Mutating a minibinder against a 23S rRNA methyltransferase

A tryptophan stood out at this site, sitting on a helix with a phenylalanine beside it. It belonged to our target, the 23S rRNA (uridine(2479)-2'-O)-methyltransferase from Bacteroidia. Every structure and binding effect described here was computed, and none was measured.

The target sequence was: MLSKNKIKYIHSLEQKKTRKEEQVFLAEGPKLVGDLLGHFPCRFLAATSFWLQEHPGIQASEIAEVSQEELSRASLLKTPQQVLAILEQPQYTLNPEFVRQSLCLALDDVQDPGNLGTIIRLADWFGIEHIICSQNTVDVYNPKTIQATMGGIARVKVHYTSLPEFIRSLGDTPVFGTFLDGKYVFFISD

The starting binder, 65 residues long, was: MDYLIIEGKKDGRPYLFILDLKTNEEFIFASGKNEDNSKEEEEKQMSKLPKEIRKYVEDFFKRYS

Predicted structure:
């Protein structure tokens, strides 16, 4: 059973300010939620009876068995799914040594949540473990971005920093990028 | 026009990913993938790309053909 207050809280996670204050993010759908539950602590999970029966042993601080109608009211998706989860945001420390250990991707001023999600999915597919974003890049925990990663957010660590300062901290490490008016930079690992 | 271009390898096979940042349209090219796509399908994908990006794709194929 989902209370009106819980539904209101779920909807509030569309707002960056709320996600940042609460240090959580929303994920919806059986495949995505299944991929993420092993990687992020789950504060709240709402799912149909059918889904819960097929996924015993779920670890979450709060679990609600709900009707599909209740999920439809809470969902941020056009096509509501059988499960949604509120997961804790991870705390990552950005270390310049990551560039020396493996290929990293730097993103400057990526504003579209779908594009960021797709880039994370592609990074995951190529085995890129770190993405370094400018501060004005869209919030990775935007619900649209999370959905578009298709689970890549569990394996790709996204950092926000001052790109000029971070690149300067790399010293003489070669930095390569695509030619797109200087918006994107690929880092080459040794 | 703004594009993201990623050149990488998957299972030893070179790939070129192109993302149109305004439309979110994805383009995927693979070296040695002639059997998977018709010549007409490849030309349709190429025709959607600006000349500078098409040249990049052609150079990619030359490096790995």
């Amino acid at each position: 059973m989902l209370s009106k207050n819980k539904i209101k809280y779920i909807h509030s996670l569309e707002q960056k300010k709320t996600r940042k204050e609460e240090q959580v993010f929303l994920a919806e759908g059986p495949k995505l939620v299944g991929d993420l539950l092993g990687h992020f602590p789950c504060r709240f999970l709402a799912a149909t009876s059918f889904w819960l029966q097929e996924h015993p042993g779920i670890q979450a601080s709060e679990i609600a068995e709900v009707s599909q109608e209740e999920l439809s009211r809470a969902s941020l998706l056009k096509t509501p799914q059988q499960v949604l989860a509120i997961l804790e945001q991870p705390q990552y420390t950005l270390n310049p040594e990551f560039v020396r250990q493996s290929l990293c991707l730097a993103l400057d001023d990526v504003q579209d949540p779908g594009n960021l999600g797709t880039i994370i999915r592609l990074a995951d597919w190529f085995g890129i473990e770190h993405i370094i974003c400018s501060q004005n890049t869209v919030d990775v925990y935007n619900p649209k971005t999370i959905q578009a990663t298709m689970g890549g957010i569990a394996r790709v660590k996204v950092h926000y920093t001052s790109l000029p300062e971070f690149i300067r901290s790399l010293g003489d490490t070669p930095v390569f990028g695509t030619f797109l008016d200087g918006k994107y930079v690929f880092f080459i690992s040794d | 026009m703004d594009y993201l271009i990623i050149e990488g390898k998957k299972d030893g096979r070179p790939y070129l990913f192109i993302l149109d940042l305004k439309t979110n349209e994805e383009f995927i090219f693979a070296s040695g993938k002639n059997e998977d796509n018709s010549k007409e399908e490849e030309e349709k994908q190429m025709s959607k790309l600006p000349k500078e990006i098409r040249k990049y794709v052609e150079d990619f194929f030359k490096r790995y053909s």

A script chose the mutations. Each mutant was built on the best design so far, which I will call the baseline, and compared with it.

We began with Ile6 to Leu, in the binder's first strand, where the isoleucine rested against the target's Leu122, Phe126 and Phe186. It seemed that the mutation left predicted affinity about where it was, so it was not kept. The binder shifted, the leucine met target Phe187 instead, and binder Leu21 lost touch with target Tyr184. One set of hydrophobic contacts had probably been traded for another of similar worth.

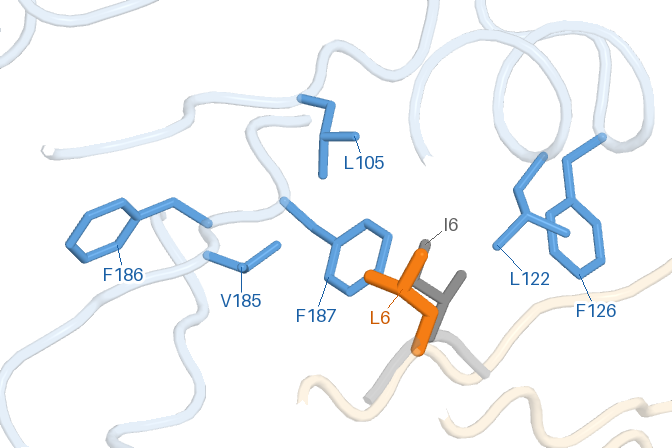
Ile6 to Leu, with the old side chain in gray, the new one in orange, and target residues including Leu122, Phe126, Phe186 and Phe187 in blue. Throughout, dashed lines are the polar contacts of just the one model drawn; the text goes by what most predictions agree on, which may be fewer bonds.

Next came Asn24 to Lys, in the third strand. The asparagine made hydrogen bonds to the target's Asp112 and Asn115. The computed verdict was reduced binding, and the baseline stood. The mutant could not be placed reliably on the target. You might expect lysine to suit a nearby aspartate, but a short amide can both donate and accept hydrogen bonds, and a long side chain that only donates presumably could not replace it.

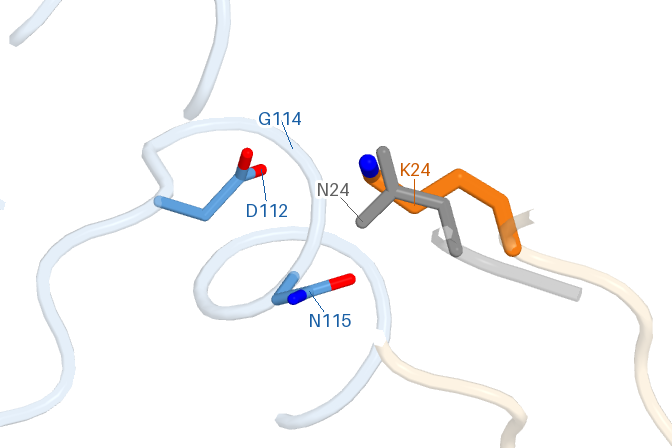
Asn24 to Lys, beside target Asp112, Gly114 and Asn115.

Lys10 to Leu, in the first strand, came with Tyr15 to Asn, in the second. Both original residues lay against target Trp125, the tryptophan I mentioned, and the lysine also hydrogen-bonded to its backbone. This mutant behaved in the prediction as a compromised binder and was dropped. Its position on the target was uncertain. Losing the hydrogen bond or the aromatic ring could each have been responsible.

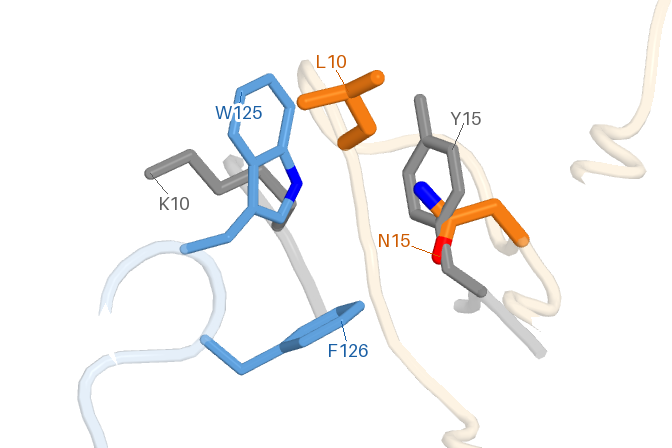
Lys10 to Leu and Tyr15 to Asn, with target Trp125 and Phe126.

Another mutant combined Asn24 to Lys, Glu26 to His and Ile28 to Thr, all in the third strand. Asn24 bonded to target Asp112 and Asn115, Glu26 touched target Thr118 and formed a salt bridge with Arg121, and Ile28 had no lasting partner. Together they appeared to leave predicted affinity lower, and none was kept. No dependable arrangement emerged. Histidine would probably weaken the salt bridge, but the lysine had already been unfavorable alone, so we could not assign blame to the others.

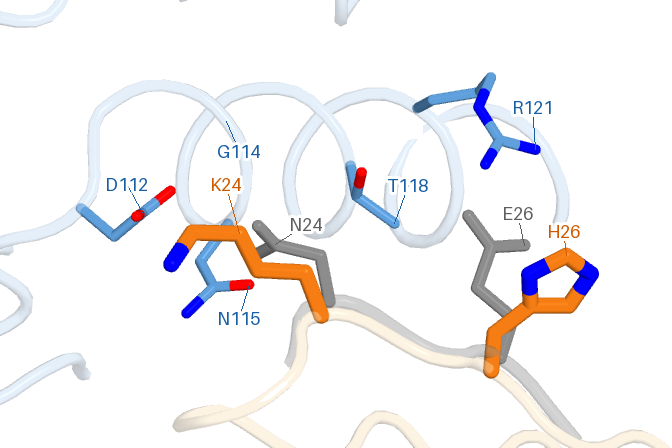
Asn24 to Lys and Glu26 to His, laid onto the earlier design's pose near target Asp112, Asn115, Thr118 and Arg121.

Leu21 to Phe changed a binder loop. The leucine touched target Asn115 and Tyr184, and its backbone hydrogen-bonded to Asn115. The predicted verdict was essentially unchanged binding, so leucine stayed. The phenylalanine preserved the interactions with Asn115 and exchanged Tyr184 for target Ile119. A backbone bond can survive a change of side chain, and the exchange of packing partners was apparently even.

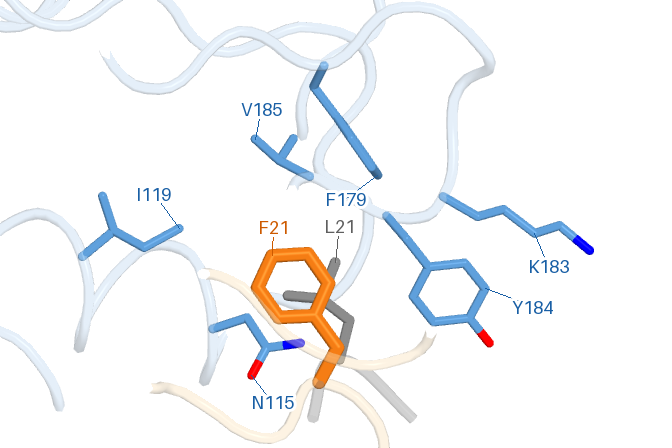
Leu21 to Phe, among target residues including Asn115, Ile119 and Tyr184.

Lys9 to Ala was then paired with Asn24 to Lys. Lys9, in the first strand, only grazed target Phe126, while Asn24 held its bonds to target Asp112 and Asn115. The mutant was modelled as a weaker binder and set aside. Again it had no trustworthy placement, and the simplest reading was that it shared the problem of the other mutants lacking Asn24.

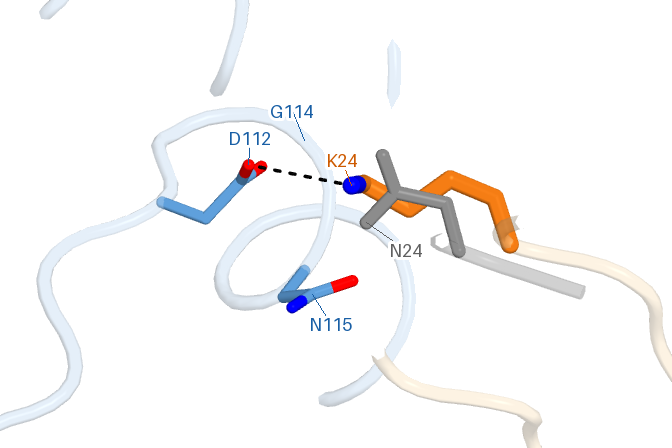
Asn24 to Lys in the paired mutant, with target Asp112, Gly114 and Asn115.

Leu4 to Phe altered the first strand where it met target Ile119 and Tyr184. It seemed that this mutation left predicted affinity higher, and the mutant became the baseline. The binder shifted, with the ring settling against target Leu105, Ile119 and Leu122. The larger side chain probably filled the hydrophobic space between the target's strand and helix more completely.

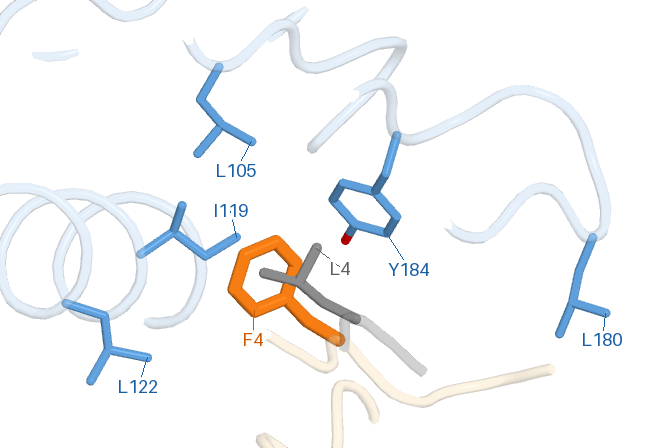
Leu4 to Phe, with target Leu105, Ile119, Leu122, Leu180 and Tyr184.

On that baseline came Phe4 to Asn with Phe17 to Asn. Phe4 had the contacts just described, and Phe17, in the second strand, leaned on target Leu122, Trp125 and Phe126. The computed verdict was greatly reduced binding, and both rings were retained. The prediction could not settle on a bound position. Small polar amides are poor partners for a greasy surface, which likely explained the loss, although the share of each mutation was unknown.

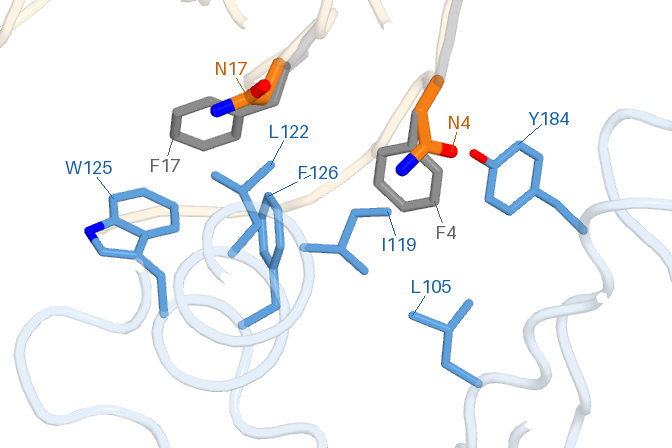
Phe4 to Asn and Phe17 to Asn, laid onto the earlier design's pose near target Leu105, Ile119, Leu122, Trp125 and Phe126.

Gly8 to Ala arrived together with Leu21 to Phe. The glycine, in the first strand, scarcely reached target Phe126, and the leucine lay against target Asn115, bonded to it through its backbone. This mutant behaved as an improved binder in the prediction, and both mutations were carried forward. The alanine's methyl group now pressed on Phe126, while the phenylalanine kept Asn115 and added target Ile119 and Lys183. Elsewhere, the backbone of binder Met1 bonded to target Asp181, and binder Ile5 met target Leu180. Since the loop mutation had been neutral earlier, alanine was the likelier contributor, but this pair could not establish that.

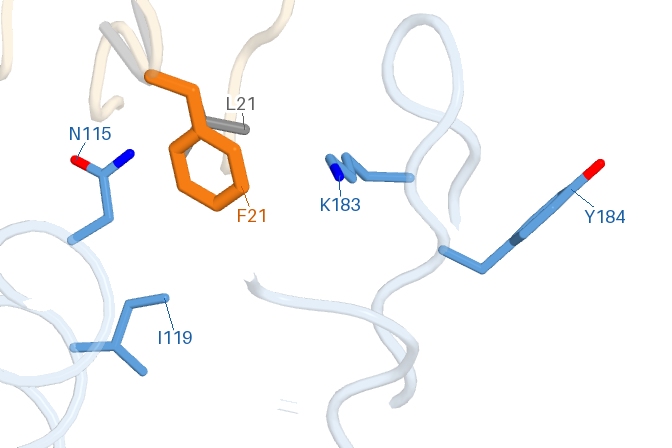
Leu21 to Phe in the paired mutant, with target Asn115, Ile119, Lys183 and Tyr184.

Phe17 to Tyr added a hydroxyl to a ring whose partner was now target Leu122. It appeared to leave predicted affinity lower, and phenylalanine stayed. The tyrosine still touched Leu122, so the contacts did not explain the result. Perhaps the hydroxyl was costly to bury in hydrophobic surroundings.

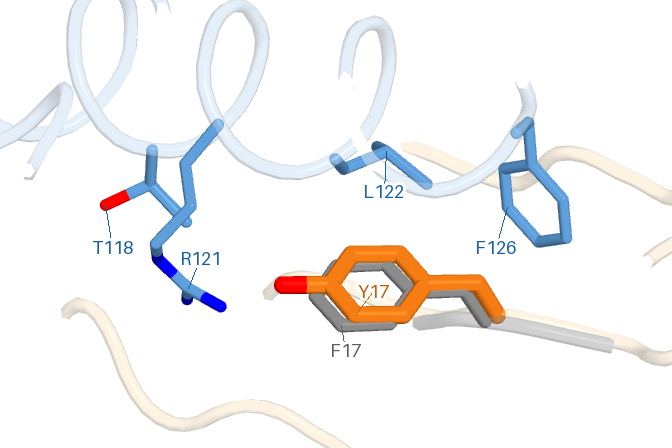
Phe17 to Tyr, near target Thr118, Arg121, Leu122 and Phe126.

Lys10 to Ile replaced the residue that lay along target Trp125 and bonded to its backbone. The predicted verdict was sharply reduced binding, and the baseline held. Isoleucine touched both Trp125 and Phe126 of the target, but the hydrogen bond was gone. Binder Met1 also lost its bond to target Asp181, and binder Tyr15 came away from Phe126. As the earlier leucine mutant had suggested, a hydrocarbon alone apparently could not stand in for lysine's polar tip.

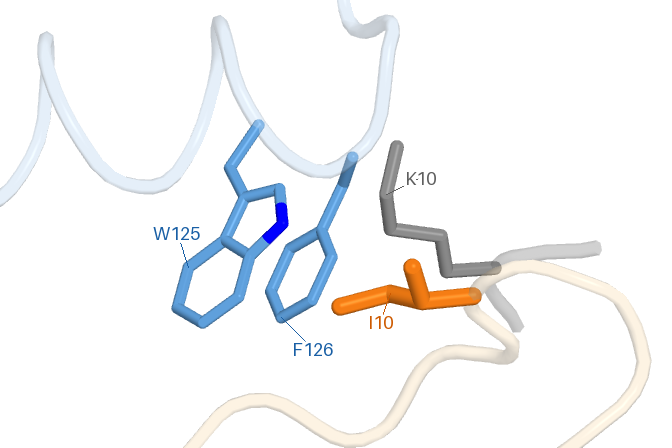
Lys10 to Ile, beside target Trp125 and Phe126.

Ile6 to Leu then came up again, with the isoleucine now against target Phe126 and Phe187. The mutant was modelled as an improved binder and became the baseline. Leucine had the same partners, so the contacts offered no explanation. Its branch lies farther from the backbone, which may have suited the shifted binder. Notice that the same mutation had been neutral in the starting design, so its value depended on its surroundings.

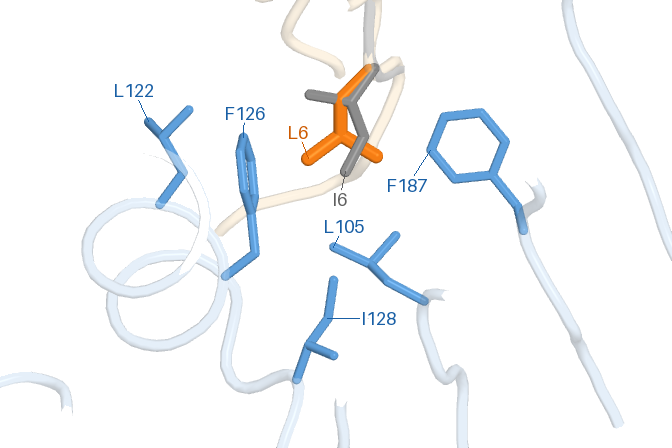
Ile6 to Leu, with target Leu105, Leu122, Phe126, Ile128 and Phe187.

The next mutant carried Ile28 to Leu in the third strand, Ser47 to Lys in the first helix and Arg63 to Lys in the second. None of the old residues touched the target consistently. It seemed that the combination left predicted affinity higher, and all three were kept. Leu28 reached target Trp125, while neither lysine found a lasting partner. Binder Phe4 gained target Leu107, and binder Tyr56 lost its packing against target Leu180. The new tryptophan contact was a plausible cause, but no mutant isolated it.

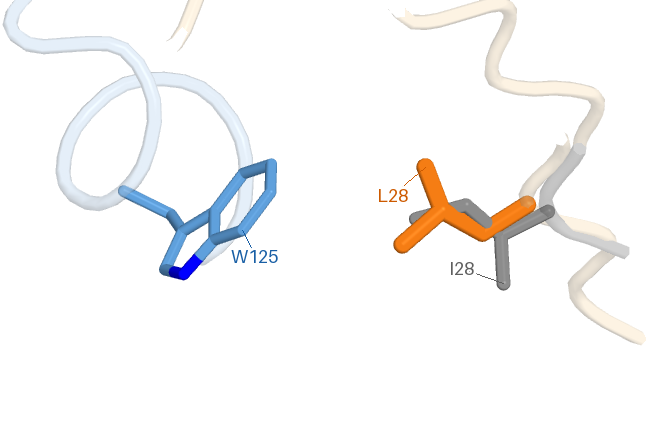
Ile28 to Leu, beside target Trp125.

Tyr15 to Lys came with Tyr56 to Asn. Tyr15 lay across target Trp125 and Phe126, and Tyr56, in the second helix, just brushed target Thr178. The computed verdict was reduced binding, so neither was adopted. Lys15 kept only Phe126, and Asn56 made no persistent contact. Losing an aromatic partner for the tryptophan may have mattered most, though the helix mutation could have contributed.

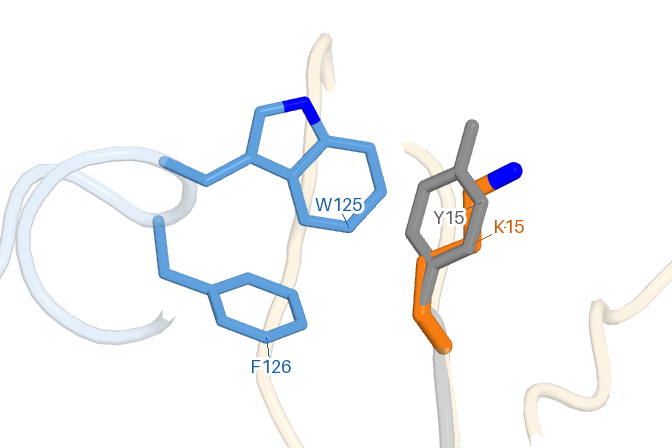
Tyr15 to Lys, with target Trp125 and Phe126.

Asp2 to Ser was combined with Phe17 to Trp. Asp2, in a loop, sat against target Asp181 despite their shared negative charge, and Phe17 touched target Leu122. The mutant behaved in the prediction as a severely compromised binder and was discarded. Serine hardly reached Asp181, and the tryptophan touched target Thr118 as well as Leu122. Meanwhile binder Phe4, Phe21 and Leu28 lost target Leu107, Val110 and Trp125, respectively. The bulky ring may have wedged the surfaces apart, outweighing any relief of charge repulsion, but the two effects were not separated.

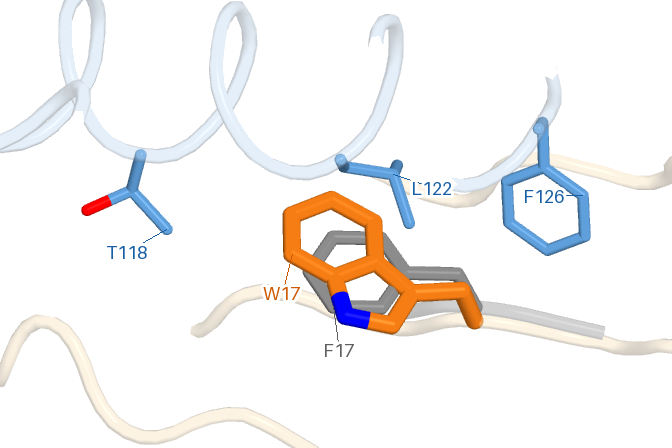
Phe17 to Trp, near target Thr118, Leu122 and Phe126.

Ala8 to Gly removed the methyl group that rested on target Phe126. It appeared to leave predicted affinity far lower, and alanine stayed. Glycine made only glancing contact, and binder Phe4, Lys10 and Phe21 lost target Leu107, Phe126 and Val110, respectively. This mutant did isolate the alanine. Its methyl probably filled a small gap, and may also have steadied the strand, since glycine makes a backbone more flexible.

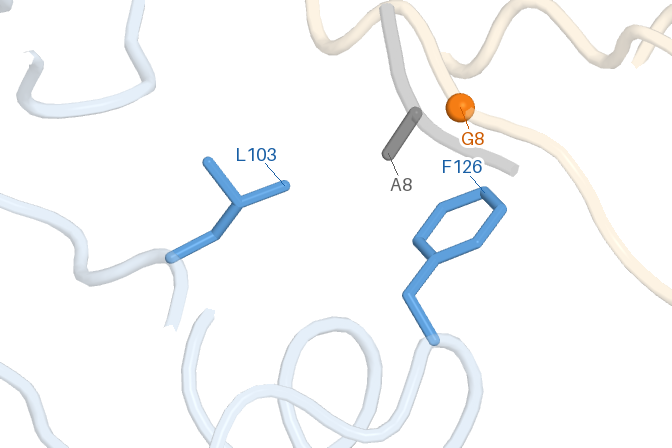
Ala8 to Gly, with target Leu103 and Phe126.

The best design overall therefore carried Leu4 to Phe, Ile6 to Leu, Gly8 to Ala, Leu21 to Phe, Ile28 to Leu, Ser47 to Lys and Arg63 to Lys. It was predicted to bind far better than the starting design, and its interface was modelled with confidence.

Its sequence was: MDYFILEAKKDGRPYLFILDFKTNEEFLFASGKNEDNSKEEEEKQMKKLPKEIRKYVEDFFKKYS

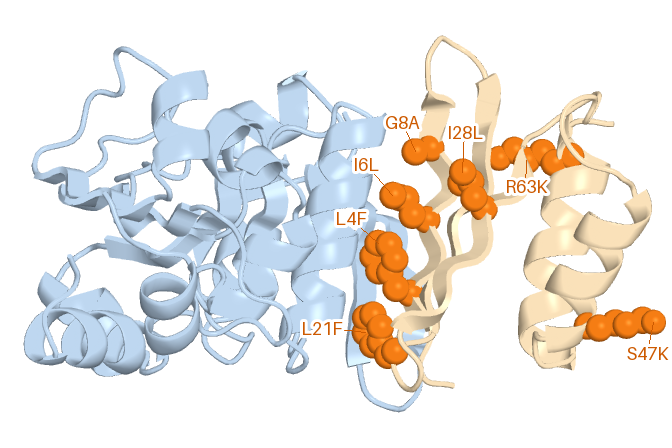
The whole final complex, with the target in pale blue, the binder in pale orange and the side chains that differ from the start as orange spheres.

So what did this target want? The predictions favored a binder sheet with a closely fitted hydrophobic face: Phe4 against target Leu107, Ile119 and Val185, Leu6 against Leu105, Phe126 and Phe187, Ala8 against Phe126, and Phe17 against Leu122. Binder Leu19 and Phe21 extended that face toward target Asn115 and Ile119, though the former was never varied and the latter showed no benefit alone. Around target Trp125, the favored arrangement was a hydrogen-bonding lysine at binder position 10 and, on the evidence of combined mutations, an aromatic ring at 15 and leucine at 28. At the polar edge, it kept binder Asn24 for target Asp112 and Asn115 and, less certainly, binder Glu26 for target Arg121.

The predictions argued against glycine at binder position 8, a purely hydrophobic side chain at 10, tyrosine at 17 and lysine at 24. Combined mutations also cautioned against small polar residues at 4 and 17, and against a bulkier ring at 17.